# Side chains at the interface of a minibinder and a DUF192 protein

The target is a DUF192 domain-containing protein.

Target sequence: MHGTTGADHALLLLRYQALGWRVEQDGRRLEATGLRPTEDGELPTVFVRPDATVSMNLFLWPGDEIAFDVDAREIHDQATFDTVCRFVVETGRALAADVDLCPEGTTSPFLRYTARTDSVALSP

Starting binder: FSERVIYIFLRVKEELSEEELDELAEYLFELMRPSLERFAEEVGDPNSVERFRRYMKAAVKGIFERRQ

The predicted pose of the binder on its target:
């Protein structure tokens, strides 16, 4: 059973596929029909790969929070960081939501997409 | 429907020494600076870039210290 975030996840995954990004569920490419069913009590592992260098792990926990993580070591050049910024912007646009890029372990962002202004900025 | 904040967490999988954390923080700052300048509106204040550098360094160190 999905809370309100289930529809948001589905919308995001469709958007990423429309952008031409590879989306995987449990190691297989996601089809246009969305997430495949899993066995009871199992959460699928979902990755979004905006290009070959970056892998965003989408958390599918029950509840209202939408969250990803990304390994800092994948951000190895300026082009890869540009890809992360594009992921941030497109994710925020898709849901008309703010997006916070945070160090792991905190919700204090160093970079934020602000939906009202459609802009990315440093966060104090 | 309610407004949301979406989180993207930047993680490090390996145990790093304090010197390695400092080097990583500097590396990530220098990597990110030109991209952030391109995505932000025009900035005529070089102090804003240096302020971001200090913030990024503190943020990276803060998360790594918490994991120690």

Every structure and binding outcome here is computed, not measured.

## The binder's helices and strand

Problem: In the binder's second helix, F52 rests against target L122. Would F to L at position 52 help or hurt the predicted interaction?

Solution: Neither, really. Leucine still reaches L122, so a smaller hydrophobic side chain seems sufficient for this contact. The starting design remains the running best.

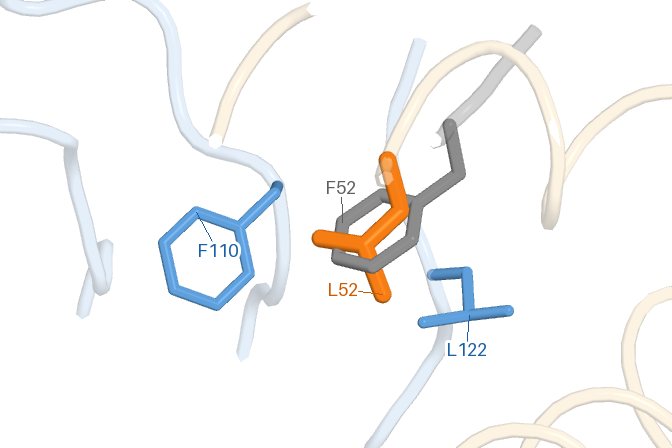
F to L at position 52 near target F110 and L122, with the old side chain gray, the new one orange and target residues blue. Throughout, dashed lines are the polar contacts of just the one model drawn; the text follows the consensus of the predictions, so the two can differ.

Problem: Binder L28, in the first helix, only grazes target A72 and I75. With L to W at position 28, is predicted binding increased, decreased or unchanged?

Solution: Unchanged. Tryptophan sits more firmly against both residues, but binder L36 loses touch with target F81, which may offset the gain. The mutation is set aside.

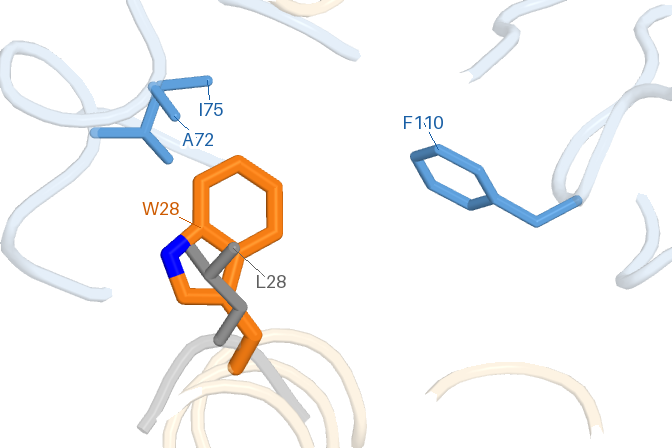
L to W at position 28, with target A72, I75 and F110.

Problem: The binder's strand pairs with two target strands, and its I6 nestles among target I66, F68, T91, L95, A97 and V99. What is the verdict on I to V at position 6?

Solution: Neutral, by prediction. The shorter valine gives up T91, L95 and A97 but retains the backbone hydrogen bonds to target D98 and D100, which may matter more. Isoleucine stays.

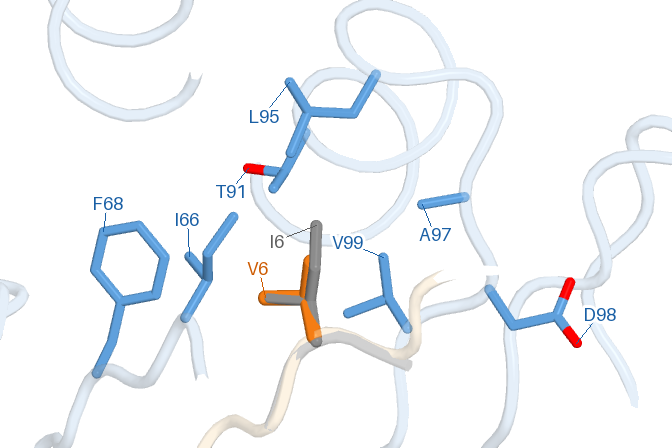
I to V at position 6, among target I66, F68, T91, L95, A97 and V99.

Problem: Binder S35, in the first helix, touches target F81 and hydrogen-bonds to target D82. Does S to H at position 35 weaken binding?

Solution: No, predicted binding looks unaffected. Histidine, also a hydrogen-bond donor, takes over both roles, although binder R38 loses its salt bridge to D82. The running best keeps serine.

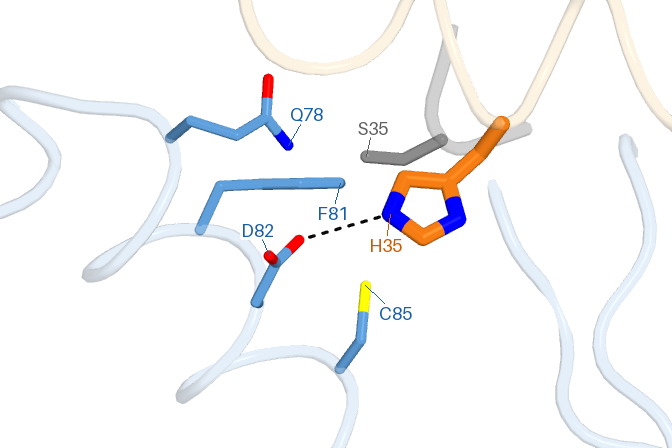
S to H at position 35, with target Q78, F81, D82 and C85.

Problem: Binder L31, in the first helix, lies along target I75, H76, D77 and Q78. Does L to I at position 31 make the binder bind better?

Solution: Yes, predicted binding goes up, and this design becomes the running best. Isoleucine contacts I75, H76 and D77, gaining no partner itself. Elsewhere, binder V12 adds a backbone hydrogen bond to target E104, and binder Y55 meets target P103 and S108. Branching nearer the backbone may subtly change how the binder sits.

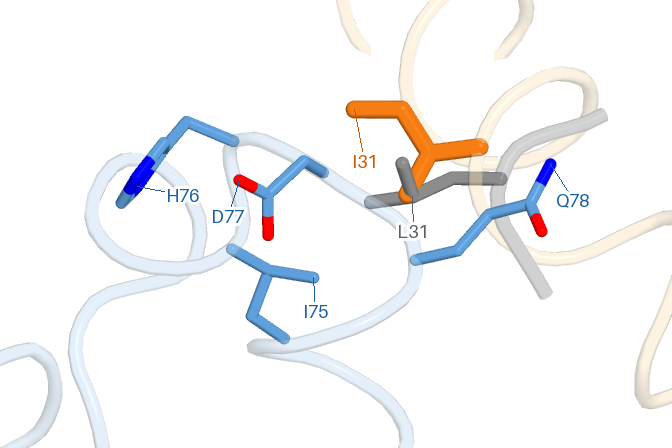
L to I at position 31, beside target I75, H76, D77 and Q78.

Problem: On the binder's strand, I8 points into a hydrophobic cluster of target F68, F87, V88, V99 and L101. Does a design with I to M at position 8 outperform the running best?

Solution: No, they are predicted to perform alike. Flexible methionine reaches the target's M56, V70 and V84 while leaving V88 and V99, and binder Y7 loses a backbone hydrogen bond to target I66. It looks like an even trade, and isoleucine stays.

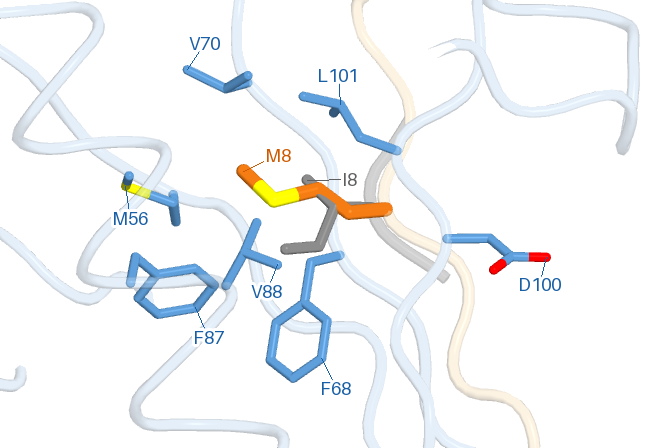
I to M at position 8, among target M56, F68, V70, F87, V88 and L101.

Problem: Binder Y27, in the first helix, hydrogen-bonds to the backbone of target H76. Would Y to F at position 27 help or hurt?

Solution: Neither, according to the prediction. Without the hydroxyl that bond disappears, but the ring leans on H76, suggesting the bond is dispensable. The mutation is not carried forward.

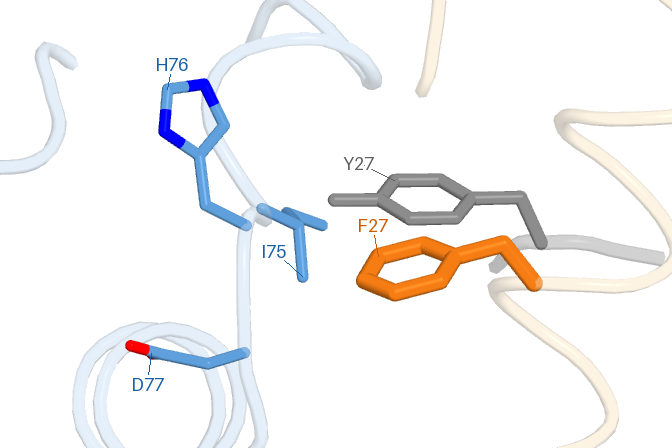
Y to F at position 27, with target I75, H76 and D77.

## The second helix, the N-terminus and the strand

Problem: Binder S48, in the second helix, touches target L122. With S to F at position 48, is predicted binding increased, decreased or unchanged?

Solution: Increased, by a wide margin. Phenylalanine spans target L122, S123 and P124, while binder F39 picks up target A121 and binder F52 picks up S123. The broad ring probably covers nonpolar surface at the end of the target chain that serine cannot. This design, carrying I31 and F48, is now the running best.

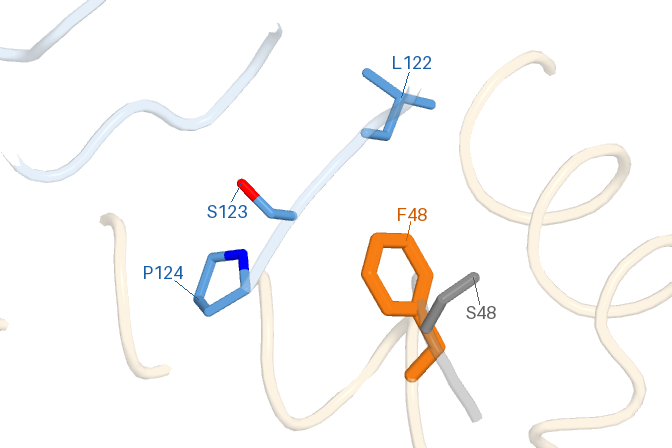
S to F at position 48, beside target L122, S123 and P124.

Problem: F1, at the binder's N-terminus, has no lasting contact with the target. What is the verdict on F to M at position 1?

Solution: Beneficial, by prediction, so M1 joins I31 and F48 in the running best. Methionine makes no lasting contact either, and binder I6 and Y7 even lose some packing. The contacts do not explain this gain.

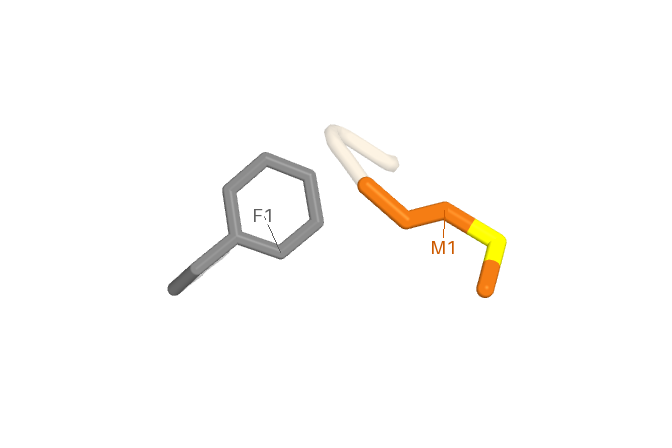
F to M at position 1, with no target residue close enough to draw.

Problem: R11, on the binder's strand, touches target D69 and E104 and forms a salt bridge with D69. Does R to V at position 11 weaken binding?

Solution: No, modelled binding looks unaffected. The salt bridge goes, yet valine touches both residues and preserves the backbone hydrogen bonds to target V70 and A72. Valine suits strands, and pairing seems to count for more than charge here. The running best retains arginine.

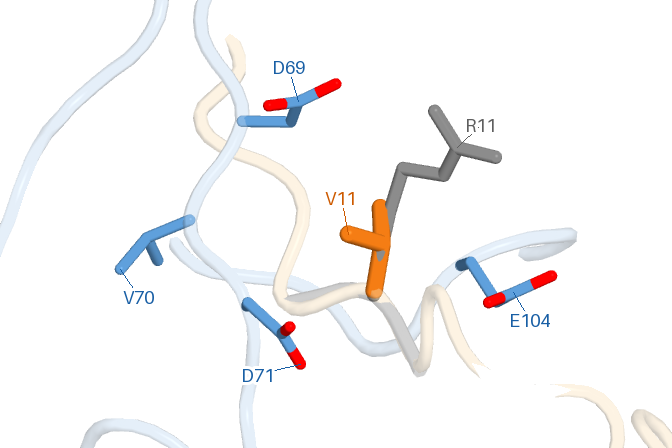
R to V at position 11, with target D69, V70, D71 and E104.

Problem: In the current running best, strand residue I6 contacts target F68, L95 and V99. Does I to V at position 6 improve binding in this setting?

Solution: No, predicted binding stays about the same, and isoleucine is kept. Of those partners valine holds only F68, but its backbone bonds persist, again suggesting that this position tolerates a little less bulk.

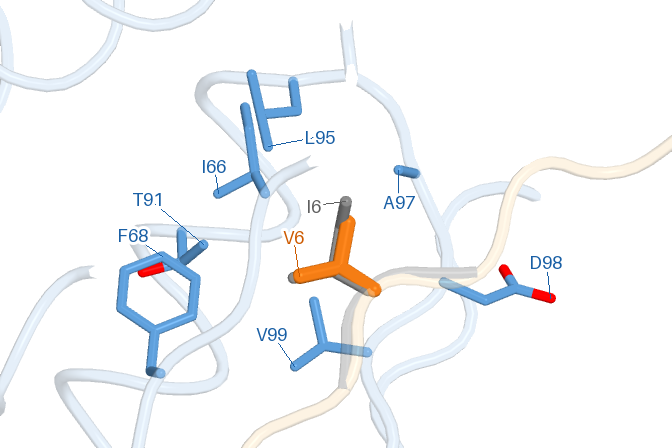
I to V at position 6, with target F68, L95, D98 and V99.

Problem: Binder R51, in the second helix, lies against target P124 and hydrogen-bonds to its backbone. Does a design with R to Y at position 51 outperform the running best?

Solution: No, it is predicted to underperform badly and is dropped. Tyrosine finds no stable partner on the target, binder F39 loses target A121 and L122, and binder F48 loses target S123. Arginine's long, flexible hydrogen-bond donor probably holds the target's tail where these rings can reach it.

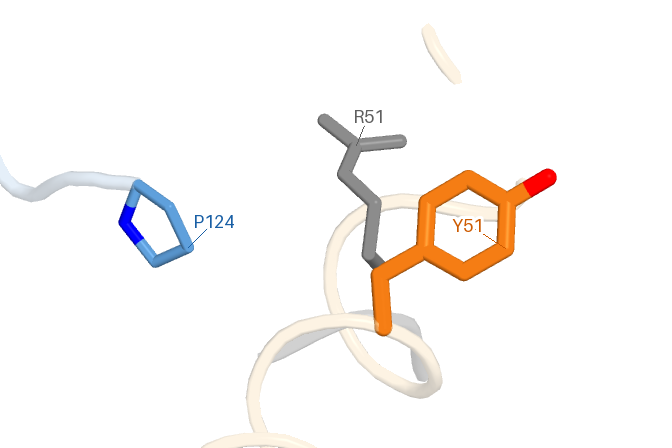
R to Y at position 51, with target P124.

## Around the target's loops and helices

Problem: Binder Y27 now both leans on target H76 and bonds to its backbone. Would Y to K at position 27 help or hurt the predicted interaction?

Solution: Neither, really. Lysine merely brushes H76. Taken with the phenylalanine design, this suggests that neither the hydroxyl nor the ring is essential. Tyrosine remains in place.

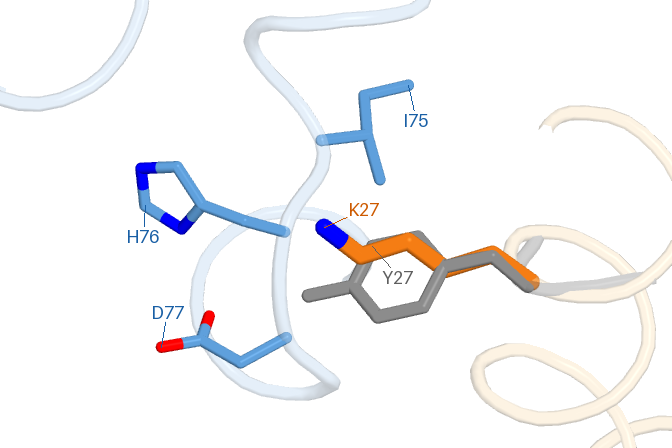
Y to K at position 27, near target I75, H76 and D77.

Problem: Binder I63, in the second helix, sits against target loop residue E104. With I to R at position 63, is predicted binding increased, decreased or unchanged?

Solution: Decreased, and sharply, so isoleucine stays. Arginine touches target P103 and E104 but forms no salt bridge. Meanwhile E104 loses its hydrogen bonds with binder V12 and R66 and its salt bridge with binder R67. Another large cation likely disrupts a polar network that already serves this glutamate.

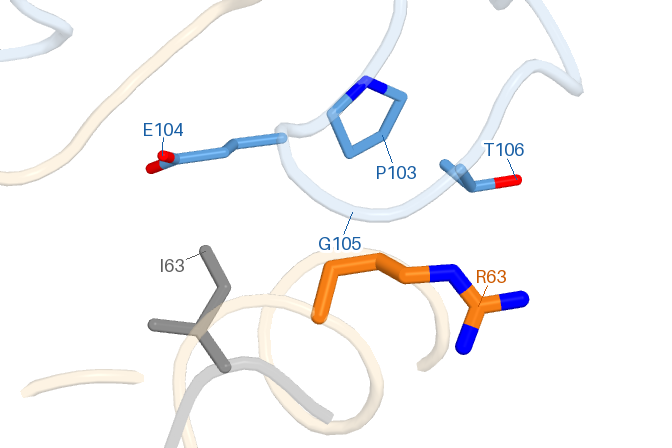
I to R at position 63, beside target P103, E104, G105 and T106.

Problem: Binder L24, in the first helix, rests against target R73. What is the verdict on L to S at position 24?

Solution: Strongly detrimental, by prediction, and leucine is retained. Serine no longer reaches the target, and more distant contacts go too: binder P34 with target Q78, and binder R51 with target P124. Leucine may both support R73 and brace the binder's helices, jobs for which a small polar residue is poorly suited.

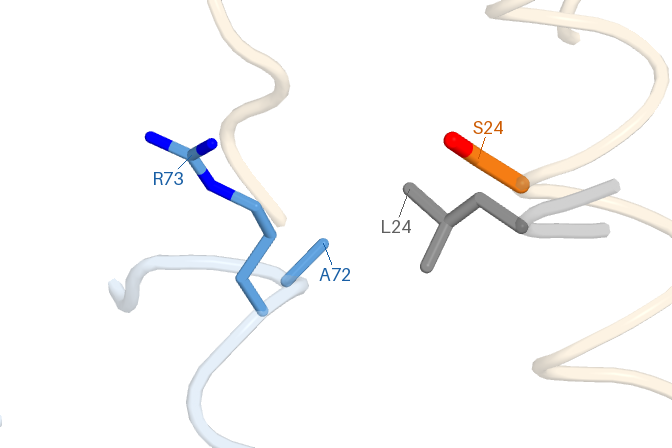
L to S at position 24, with target A72 and R73.

Problem: E14, in the loop after the binder's strand, forms a salt bridge with target R73. Does E to D at position 14 weaken binding?

Solution: No, computed binding looks unaffected. Aspartate makes the same salt bridge, so the loop apparently accommodates a shorter acid. The running best is unchanged.

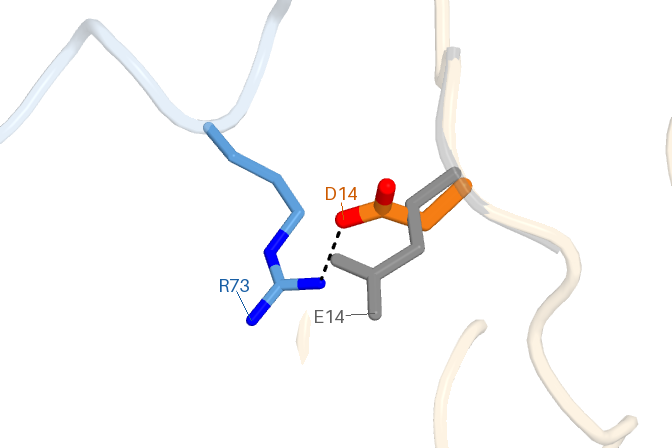
E to D at position 14, with target R73.

Problem: In the running best, first-helix residue S35 only skims target F81 and L122. Does S to N at position 35 make the binder bind better?

Solution: No, predicted binding stays about the same. Asparagine settles against F81 and hydrogen-bonds to target Q78, but as with histidine, a larger polar residue seems to offer no net advantage. Serine stays.

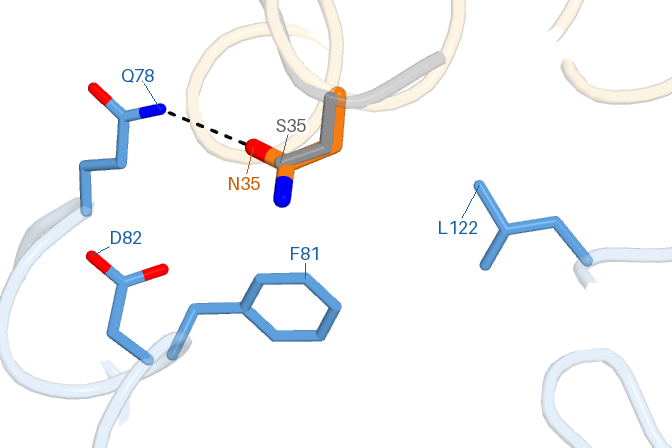
S to N at position 35, with target Q78, F81, D82 and L122.

## The whole interface

The best design overall combines F to M at position 1, L to I at position 31 and S to F at position 48. It is predicted to bind far better than the start, and its interface is modelled with confidence.

Final binder: MSERVIYIFLRVKEELSEEELDELAEYLFEIMRPSLERFAEEVGDPNFVERFRRYMKAAVKGIFERRQ

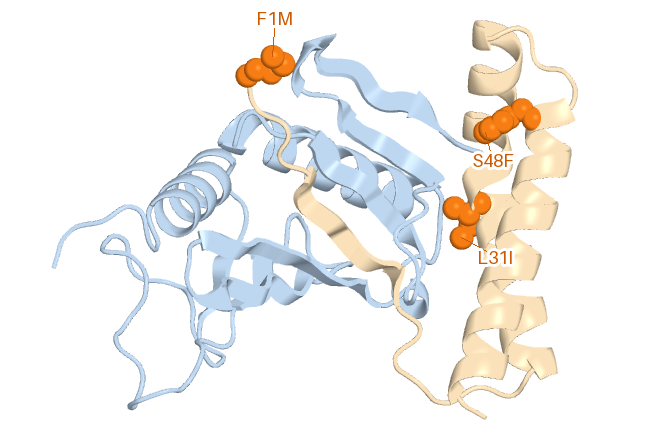
The final complex, with the target pale blue, the binder pale orange and side chains that differ from the start as orange spheres.

The predictions favor a binder whose strand, around positions 6 to 11, pairs with the target's backbone along F68 to A72 and D98 to E104. Hydrophobic side chains at binder positions 6 and 8 face the target's core, with some latitude in shape, and position 11 does not need its charge.

On the binder's helices, they favor isoleucine over leucine at 31, a broad nonpolar ring at 48 against target L122 to P124, and arginine at 51 to bond with that tail. They also favor leucine at 24 beside target R73, and isoleucine at 63, which leaves target E104 to its polar partners. Methionine is preferred at position 1 for no evident structural reason, while binder positions 14, 27, 28, 35 and 52 tolerate the mutations tried.

The mutations to avoid, by these predictions, are shrinking binder position 24 to serine, exchanging the arginine at 51 for tyrosine, and placing arginine at 63, however inviting the nearby negative charge looks.